Designing a nanobody against an Aha1-like domain

How can a nanobody fit a site where aromatic and aliphatic side chains lie among acidic and polar ones? Burying nonpolar surface is favorable, but stripping water from a polar group is costly unless it finds a new partner. This is the problem posed by our target, an Activator of Hsp90 ATPase homologue 1/2-like C-terminal domain-containing protein. All structures and binding outcomes here are predictions from computed models of the complex, not measurements.

Target sequence: MKSIQQKYIINAPLAKVWQALVDPSLIEDWGGGPAKMGDQAGFEFELWGGDIYGKNIEVVPQSKLVQEWTAGEWNQPSKVTLTLSGKGNKTTVELLHEDVPDGETLEFEDGWKTNYLGPLKEYAENFL

Starting nanobody sequence: EVQLVESGGGLVQAGGSLRLSCVASGITIRGRILAWYRQPPGNERDWVATIGPFIIKYADSVKGRFTVSRDNAKNTLYLQMNSLEPEDTATYYCWDELTDIWGQGTLVTVSS

Co-folded model of the target and the binder:
């Protein structure tokens, strides 16, 4: 099991970046759909039509999102922590993704950049 | 209109390599679930590989020899085929899961 850490500086207000994480319409706009997502602890979510699925564990609005993530035929969920901070038109998003199977760590590292937080950053900066 | 267009097929000797391309229009391939299938002469279509936003899966028969990738800038899916065997002879198709659209196919012939 391995951990992934990434940090993004997004030139957009905190509230808008938060909505891009939890609003399924916005998730679909930046490319994470078909999506089911909500902003409540216990919410069972799906991204990319269920290719990634799991459950919200802790939700602190505009500050922290903790989720269980399952992909493919995993025997147990991994843990994603997204921590947001910022002022004005700058938001910092810190990713910690723990318990990633050793054989999939490089793909998940790239997928976060290429398909999730990278596109979310572009979307929030250019369309929100 | 969604279109997928495969290319890169041809005749190759056993042990050789080919790279197939699937150019998409009407959709953006970034993060999208896309797959390669193949249809050997006189047989059903068989799954080869699937690429998703985080996970890439391969059929056991091609694992270690074939690699799927995508180039988001060119809106193109690739299948790199190495160490080709005569049993790899087939028409290769790309497929978009969300729309259930198939390409026209590209023929790969592997001679011994």
């Amino acid at each position: 099991m391995k951990s992934i850490q990434q940090k993004y500086i997004i030139n957009a207000p905190l509230a808008k970046v938060w909505q891009a994480l939890v609003d399924p319409s916005l998730i679909e706009d930046w490319g994470g759909g078909p999506a089911k997502m909500g902003d409540q602890a216990g919410f069972e979510f799906e991204l990319w039509g269920g290719d990634i699925y799991g459950k919200n564990i802790e939700v602190v609005p505009q500050s922290k999102l903790v989720q269980e993530w399952t992909a493919g035929e995993w025997n147990q969920p991994s843990k994603v922590t997204l921590t947001l901070s910022g002022k004005g038109n700058k938001t910092t998003v810190e990713l910690l993704h723990e318990d990633v199977p050793d054989g999939e760590t490089l793909e998940f590292e790239d997928g976060w950049k290429t398909n999730y937080l990278g596109p979310l950053k572009e979307y929030a900066e250019n369309f929100l | 209109e969604v279109q997928l267009v495969e290319s890169g097929g041809g005749l190759v000797q056993a042990g050789g390599s080919l790279r197939l391309s699937c150019v998409a229009s009407g959709i953006t391939i970034r993060g999208r679930i896309l797959a390669w299938y193949r249809q050997p002469p006189g047989n059903e279509r068989d799954w080869v590989a699937t690429i998703g936003p985080f996970i890439i899966k391969y059929a056991d028969s091609v694992k270690g020899r074939f690699t799927v990738s995508r180039d988001n800038a060119k809106n193109t899916l690739y299948l790199q085929m190495n160490s080709l065997e005569p049993e790899d002879t087939a028409t290769y198709y790309c497929w978009d899961e969300l729309t259930d659209i198939w390409g026209q196919g590209t023929l790969v012939t592997v001679s011994s």

Numbering is sequential along each chain, rather than following an antibody scheme. In the binder's CDR1 loop, the Gly31 backbone hydrogen-bonds to target Asn115, and Ile33 rests against target Asp51. In CDR2, Pro53, Phe54 and Ile55 meet a surface assembled from helix, strand and loop residues. In CDR3, Leu98 touches target Pro34. Every mutation is in the binder, and each candidate is made from and compared with the running best, initially this starting design.

The first candidate changes phenylalanine 54 to leucine, and predicted binding is much weaker. The original ring sits among target Trp48, Ile52, Trp69, Phe108, Gly111, Trp112 and Tyr116, whereas the variant cannot be placed with confidence. Leucine is also hydrophobic, so these largely aromatic surroundings may need the size and flat shape of the ring.

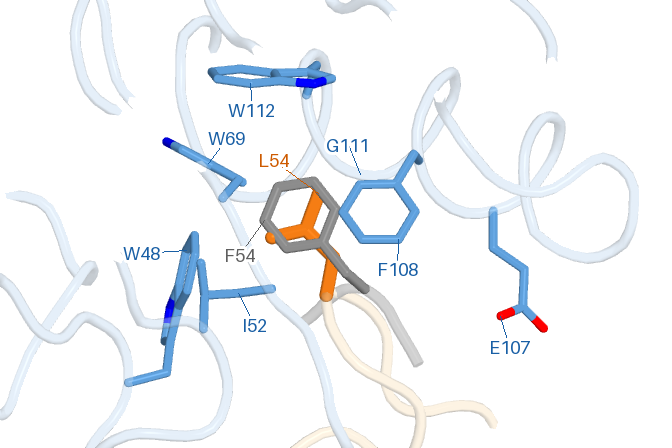
Phenylalanine 54 to leucine near target Trp48, Trp69, Phe108 and Trp112, with the old side chain gray, the new one orange and target residues blue. Each close-up shows one of several predicted models, with close polar atoms joined by dashes; the text goes by what most predictions agree on, which may be fewer bonds.

Changing arginine 30 to lysine in CDR1 gives a candidate that underperforms in silico. Arg30 only grazes target Thr114, Asn115, Pro119 and Glu122, yet lysine leaves the docking uncertain. Both are positive, so charge alone seems insufficient, though such light contacts explain little.

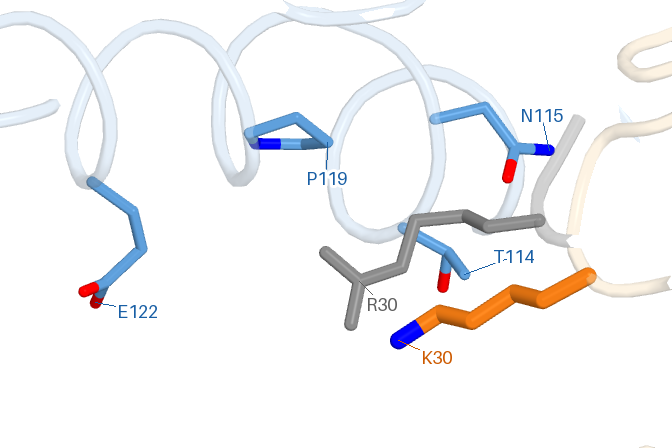
Arginine 30 to lysine, with target Thr114, Asn115, Pro119 and Glu122.

With isoleucine 33 to tryptophan, predicted binding is far weaker. Isoleucine lies against target Asp51, while the variant has no dependable placement. The bulky indole may simply find too little room.

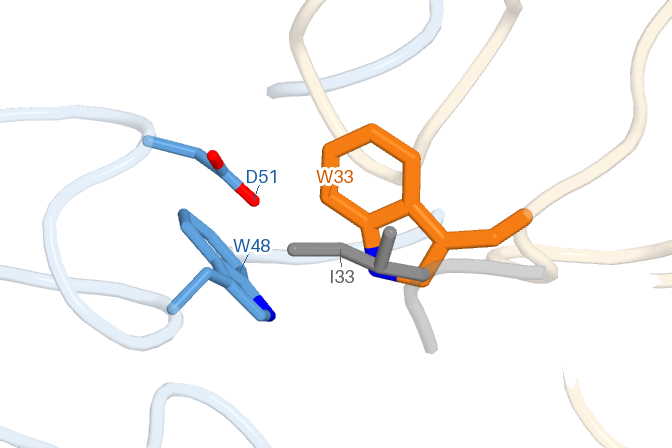
Isoleucine 33 to tryptophan, with target Trp48 and Asp51.

Arginine 30 to glycine underperforms in silico. The mutation removes the side chain that brushes target Thr114 and its neighbors, and the model becomes unsure of the complex. Arginine may contribute more than its light contact suggests, and glycine could also loosen the loop.

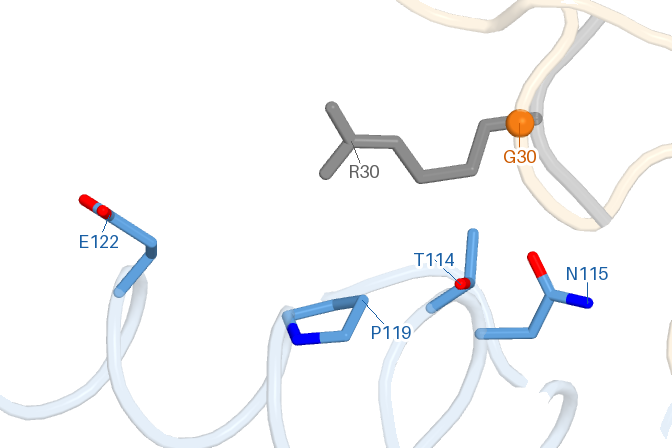
Arginine 30 to glycine, shown with target Thr114, Asn115, Pro119 and Glu122.

Next comes isoleucine 33 to valine, for which predicted binding is stronger. Valine keeps the contact with target Asp51, so no new partner explains the gain. Given the tryptophan result, a compact side chain plausibly fits better beside this aspartate. Val33 is carried forward in the running best.

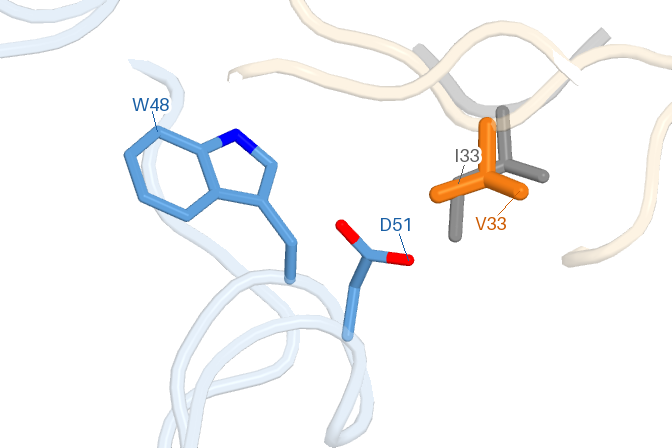
Isoleucine 33 to valine, with target Trp48 and Asp51.

The candidate with phenylalanine 54 to isoleucine underperforms by a wide margin in silico. The ring's contacts with the target's aromatic cluster give way to an unreliable model. Like leucine, isoleucine offers a branched hydrocarbon where a broad, flat surface seems to be needed.

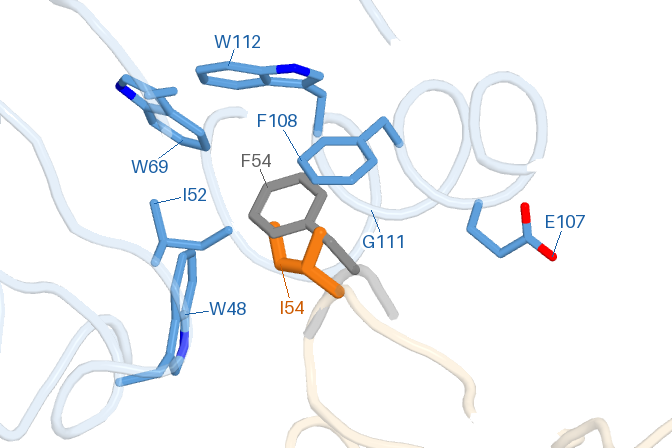
Phenylalanine 54 to isoleucine, with target Trp48, Ile52, Trp69, Phe108 and Trp112.

Combining glycine 52 to serine with proline 53 to tyrosine makes predicted binding much weaker. Binder Gly52 skims target Asp51, while Pro53 nestles against Trp48, Asp51 and Asn115 and hydrogen-bonds to Asn115 through its backbone. The variant's position is uncertain. Glycine permits unusual backbone angles and proline restricts them, so either mutation could reshape CDR2.

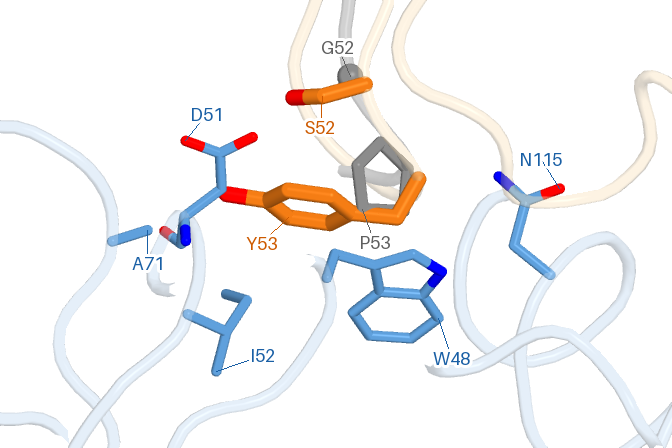
Glycine 52 to serine and proline 53 to tyrosine, with target Trp48, Asp51 and Asn115.

For arginine 30 to tyrosine, predicted binding is far weaker. In the current running best, Arg30 hydrogen-bonds to the backbone of target Thr114, but no trustworthy arrangement emerges with tyrosine. A rigid ring may be unable to reproduce arginine's reach and bonding geometry.

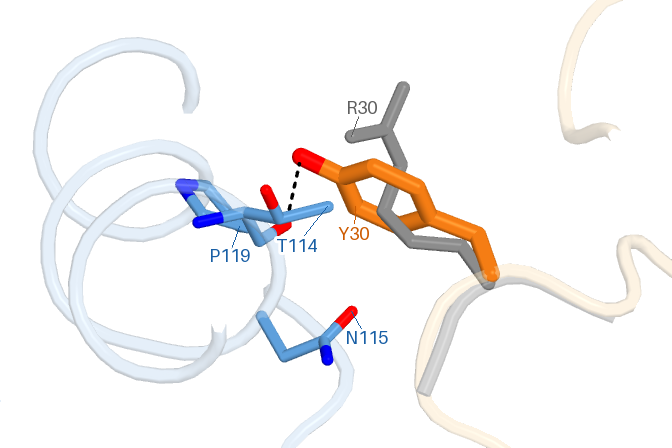
Arginine 30 to tyrosine, with target Thr114, Asn115 and Pro119.

Arginine 30 to histidine underperforms heavily in silico. Yet histidine keeps the hydrogen bond to the target's Thr114 backbone, lies against that residue and adds a hydrogen bond to Asn115. These contacts do not explain the loss, a reminder that more interactions in a model need not mean stronger predicted binding.

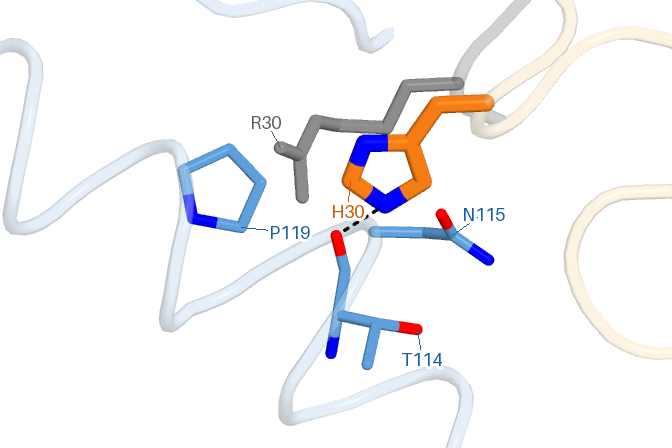
Arginine 30 to histidine, shown with target Thr114, Asn115 and Pro119.

When glycine 31 to alanine accompanies phenylalanine 54 to serine, predicted binding is much weaker. Neither the Gly31 backbone bond to target Asn115 nor any packing at position 54 can be confirmed in the uncertain model. A small polar serine probably leaves the aromatic cluster unfilled, but alanine's share of the loss is unknown.

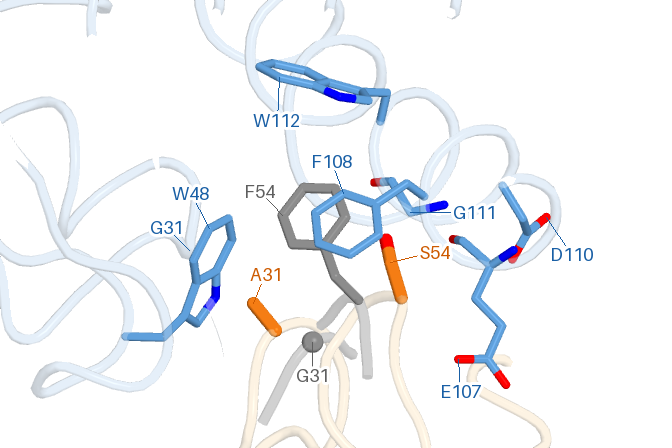
Glycine 31 to alanine and phenylalanine 54 to serine, overlaid on the earlier design's pose, with target Trp48, Phe108 and Trp112.

A candidate pairing phenylalanine 54 to leucine with isoleucine 56 to proline strongly underperforms in silico. Beforehand, Phe54 occupies the aromatic cluster and Ile56 leans on target Glu107; afterward, the docking is unresolved. Proline might distort CDR2, but Leu54 was already costly alone, so this says little about position 56.

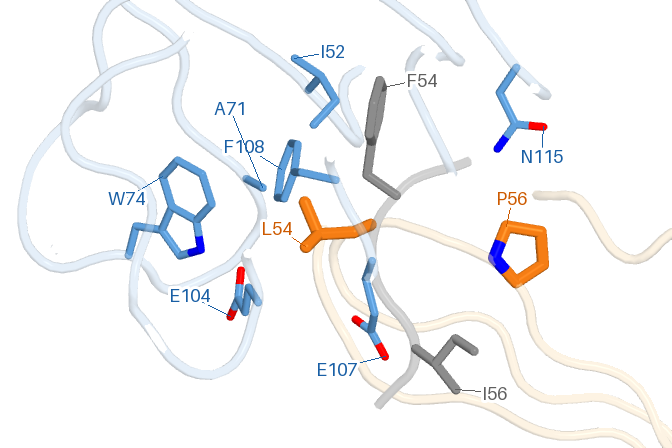
Phenylalanine 54 to leucine and isoleucine 56 to proline, with target Ile52, Glu104, Glu107 and Phe108.

Isoleucine 55 to leucine outperforms the running best in silico. Both isomers contact target Ala71, Glu104 and Phe108. Moving the branch one carbon farther from the backbone may improve the fit against Phe108 and the nonpolar stem of Glu104, although the unchanged partners cannot establish this. Leu55 joins Val33 in the running best.

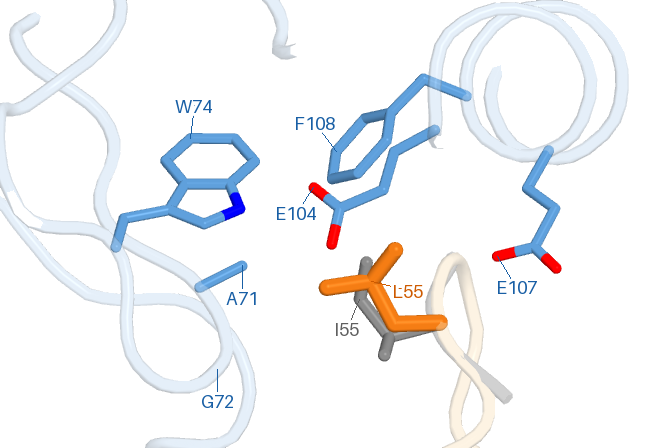
Isoleucine 55 to leucine, with target Ala71, Glu104 and Phe108.

With proline 53 to isoleucine and leucine 55 to alanine, predicted binding is far weaker, and the nanobody has no reliable orientation. Isoleucine lacks the backbone-constraining ring that sits by target Trp48, Asp51 and Asn115, while alanine removes most of the side chain facing Ala71, Glu104 and Phe108. Either change could be responsible.

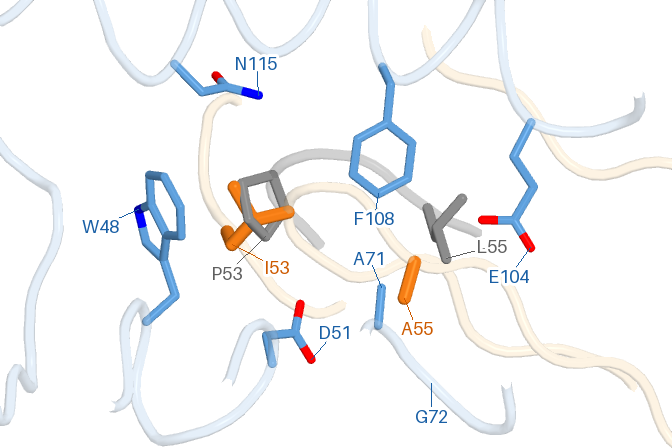
Proline 53 to isoleucine and leucine 55 to alanine, with target Trp48, Asp51, Glu104, Phe108 and Asn115.

Phenylalanine 54 to histidine underperforms markedly in silico. Where phenylalanine settles among the target's rings, histidine yields no convincing placement. It is flat and aromatic, but smaller and more polar. Together with leucine and isoleucine, it suggests that this position needs size, flatness and hydrophobicity at once.

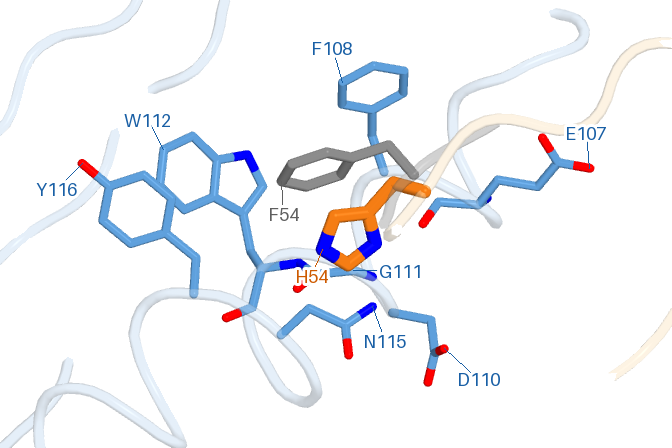
Phenylalanine 54 to histidine, overlaid on the earlier design's pose, with target Phe108, Gly111, Trp112 and Tyr116.

Changing lysine 57 to tyrosine in CDR2 together with leucine 98 to glutamate in CDR3 makes predicted binding stronger. Lysine only brushes target Gly72, whereas tyrosine lies against it and hydrogen-bonds to its backbone, which glycine leaves accessible. Glu98 retains leucine's contact with target Pro34, and binder Leu55 loses contact with Ala71. The tyrosine interaction is a plausible source of the gain, but neither mutation is tested alone. Both enter the running best.

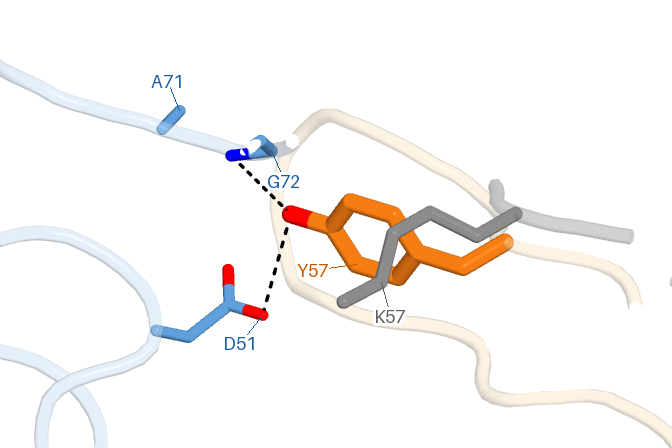
Lysine 57 to tyrosine, with target Asp51, Ala71 and Gly72.

Proline 53 to tyrosine, now on its own, gives much weaker predicted binding. Proline's snug contact with target Trp48, Asp51 and Asn115 is replaced by a doubtful model. Tyrosine therefore needs no accompanying Ser52 to do harm, perhaps because it is too bulky or frees the backbone.

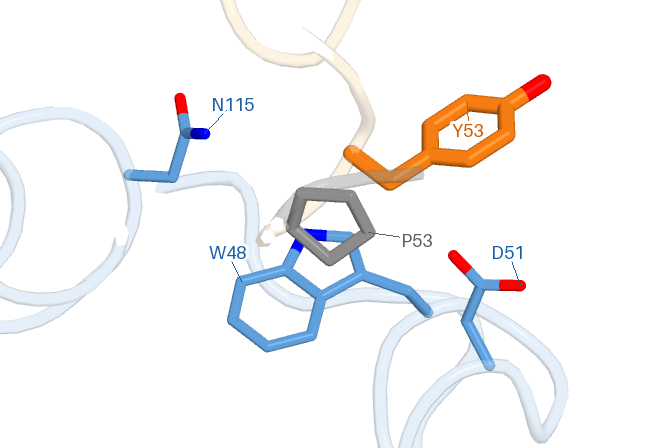
Proline 53 to tyrosine, with target Trp48, Asp51 and Asn115.

The candidate carrying proline 53 to leucine greatly underperforms in silico. Its placement is uncertain, so proline's packing and backbone bond to target Asn115 have no clear counterpart. Since both aromatic and aliphatic replacements lose ground, proline's compact ring probably matters, perhaps by positioning neighboring Phe54.

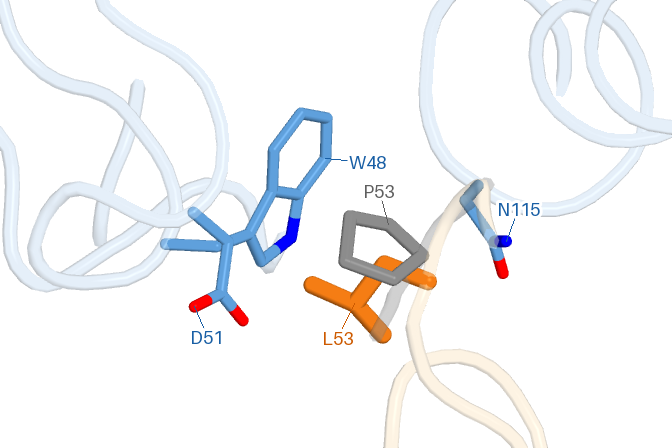
Proline 53 to leucine, shown with target Trp48, Asp51 and Asn115.

For arginine 30 to asparagine with glycine 52 to serine, predicted binding is far weaker. In this running best, Arg30 only skims target Thr114, Asn115 and Pro119, and Gly52 just reaches Asp51. The variant cannot be docked reliably, which such faint contacts hardly explain. Every single replacement of Arg30 also underperformed, so Ser52 cannot be singled out.

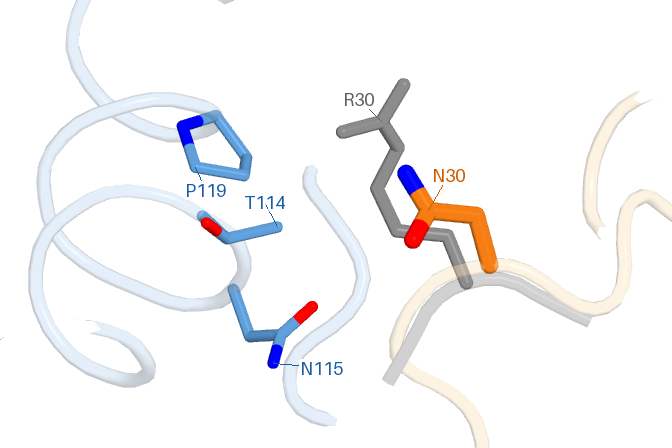
Arginine 30 to asparagine, with target Thr114, Asn115 and Pro119.

The best design overall carries isoleucine 33 to valine, isoleucine 55 to leucine, lysine 57 to tyrosine and leucine 98 to glutamate. Its predicted binding is much stronger than that of the starting nanobody, and its interface is modeled with confidence.

Final nanobody sequence: EVQLVESGGGLVQAGGSLRLSCVASGITIRGRVLAWYRQPPGNERDWVATIGPFLIYYADSVKGRFTVSRDNAKNTLYLQMNSLEPEDTATYYCWDEETDIWGQGTLVTVSS

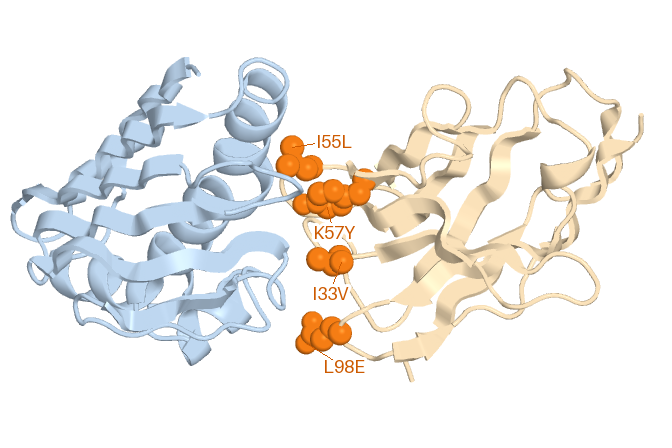
The whole final complex, with the target pale blue, the binder pale orange and side chains that differ from the start as orange spheres.

For this target, the predictions favor an interface centered on CDR2. Binder position 54 calls for phenylalanine's flat, nonpolar ring, which in the final model meets target Trp48, Ile52, Trp69, Phe108, Gly111 and Trp112. Position 53 favors proline against Trp48, Asp51 and Asn115, and position 55 prefers leucine to isoleucine beside Glu104 and Phe108. Tyr57 against the target's Gly72 backbone and Glu98 against Pro34 are supported as a pair.

In CDR1, the predictions favor a compact valine at position 33 beside target Asp51, and arginine at position 30 despite its light contact. Binder Gly31, whose backbone hydrogen-bonds to target Trp48 and Asn115 in the final model, and binder Gly52 are reasonable to keep, though neither is changed in isolation. The predictions argue against a bulky ring at 33, aliphatic or polar substitutes for Phe54, larger side chains in place of Pro53, and replacing Arg30, even with another positive residue.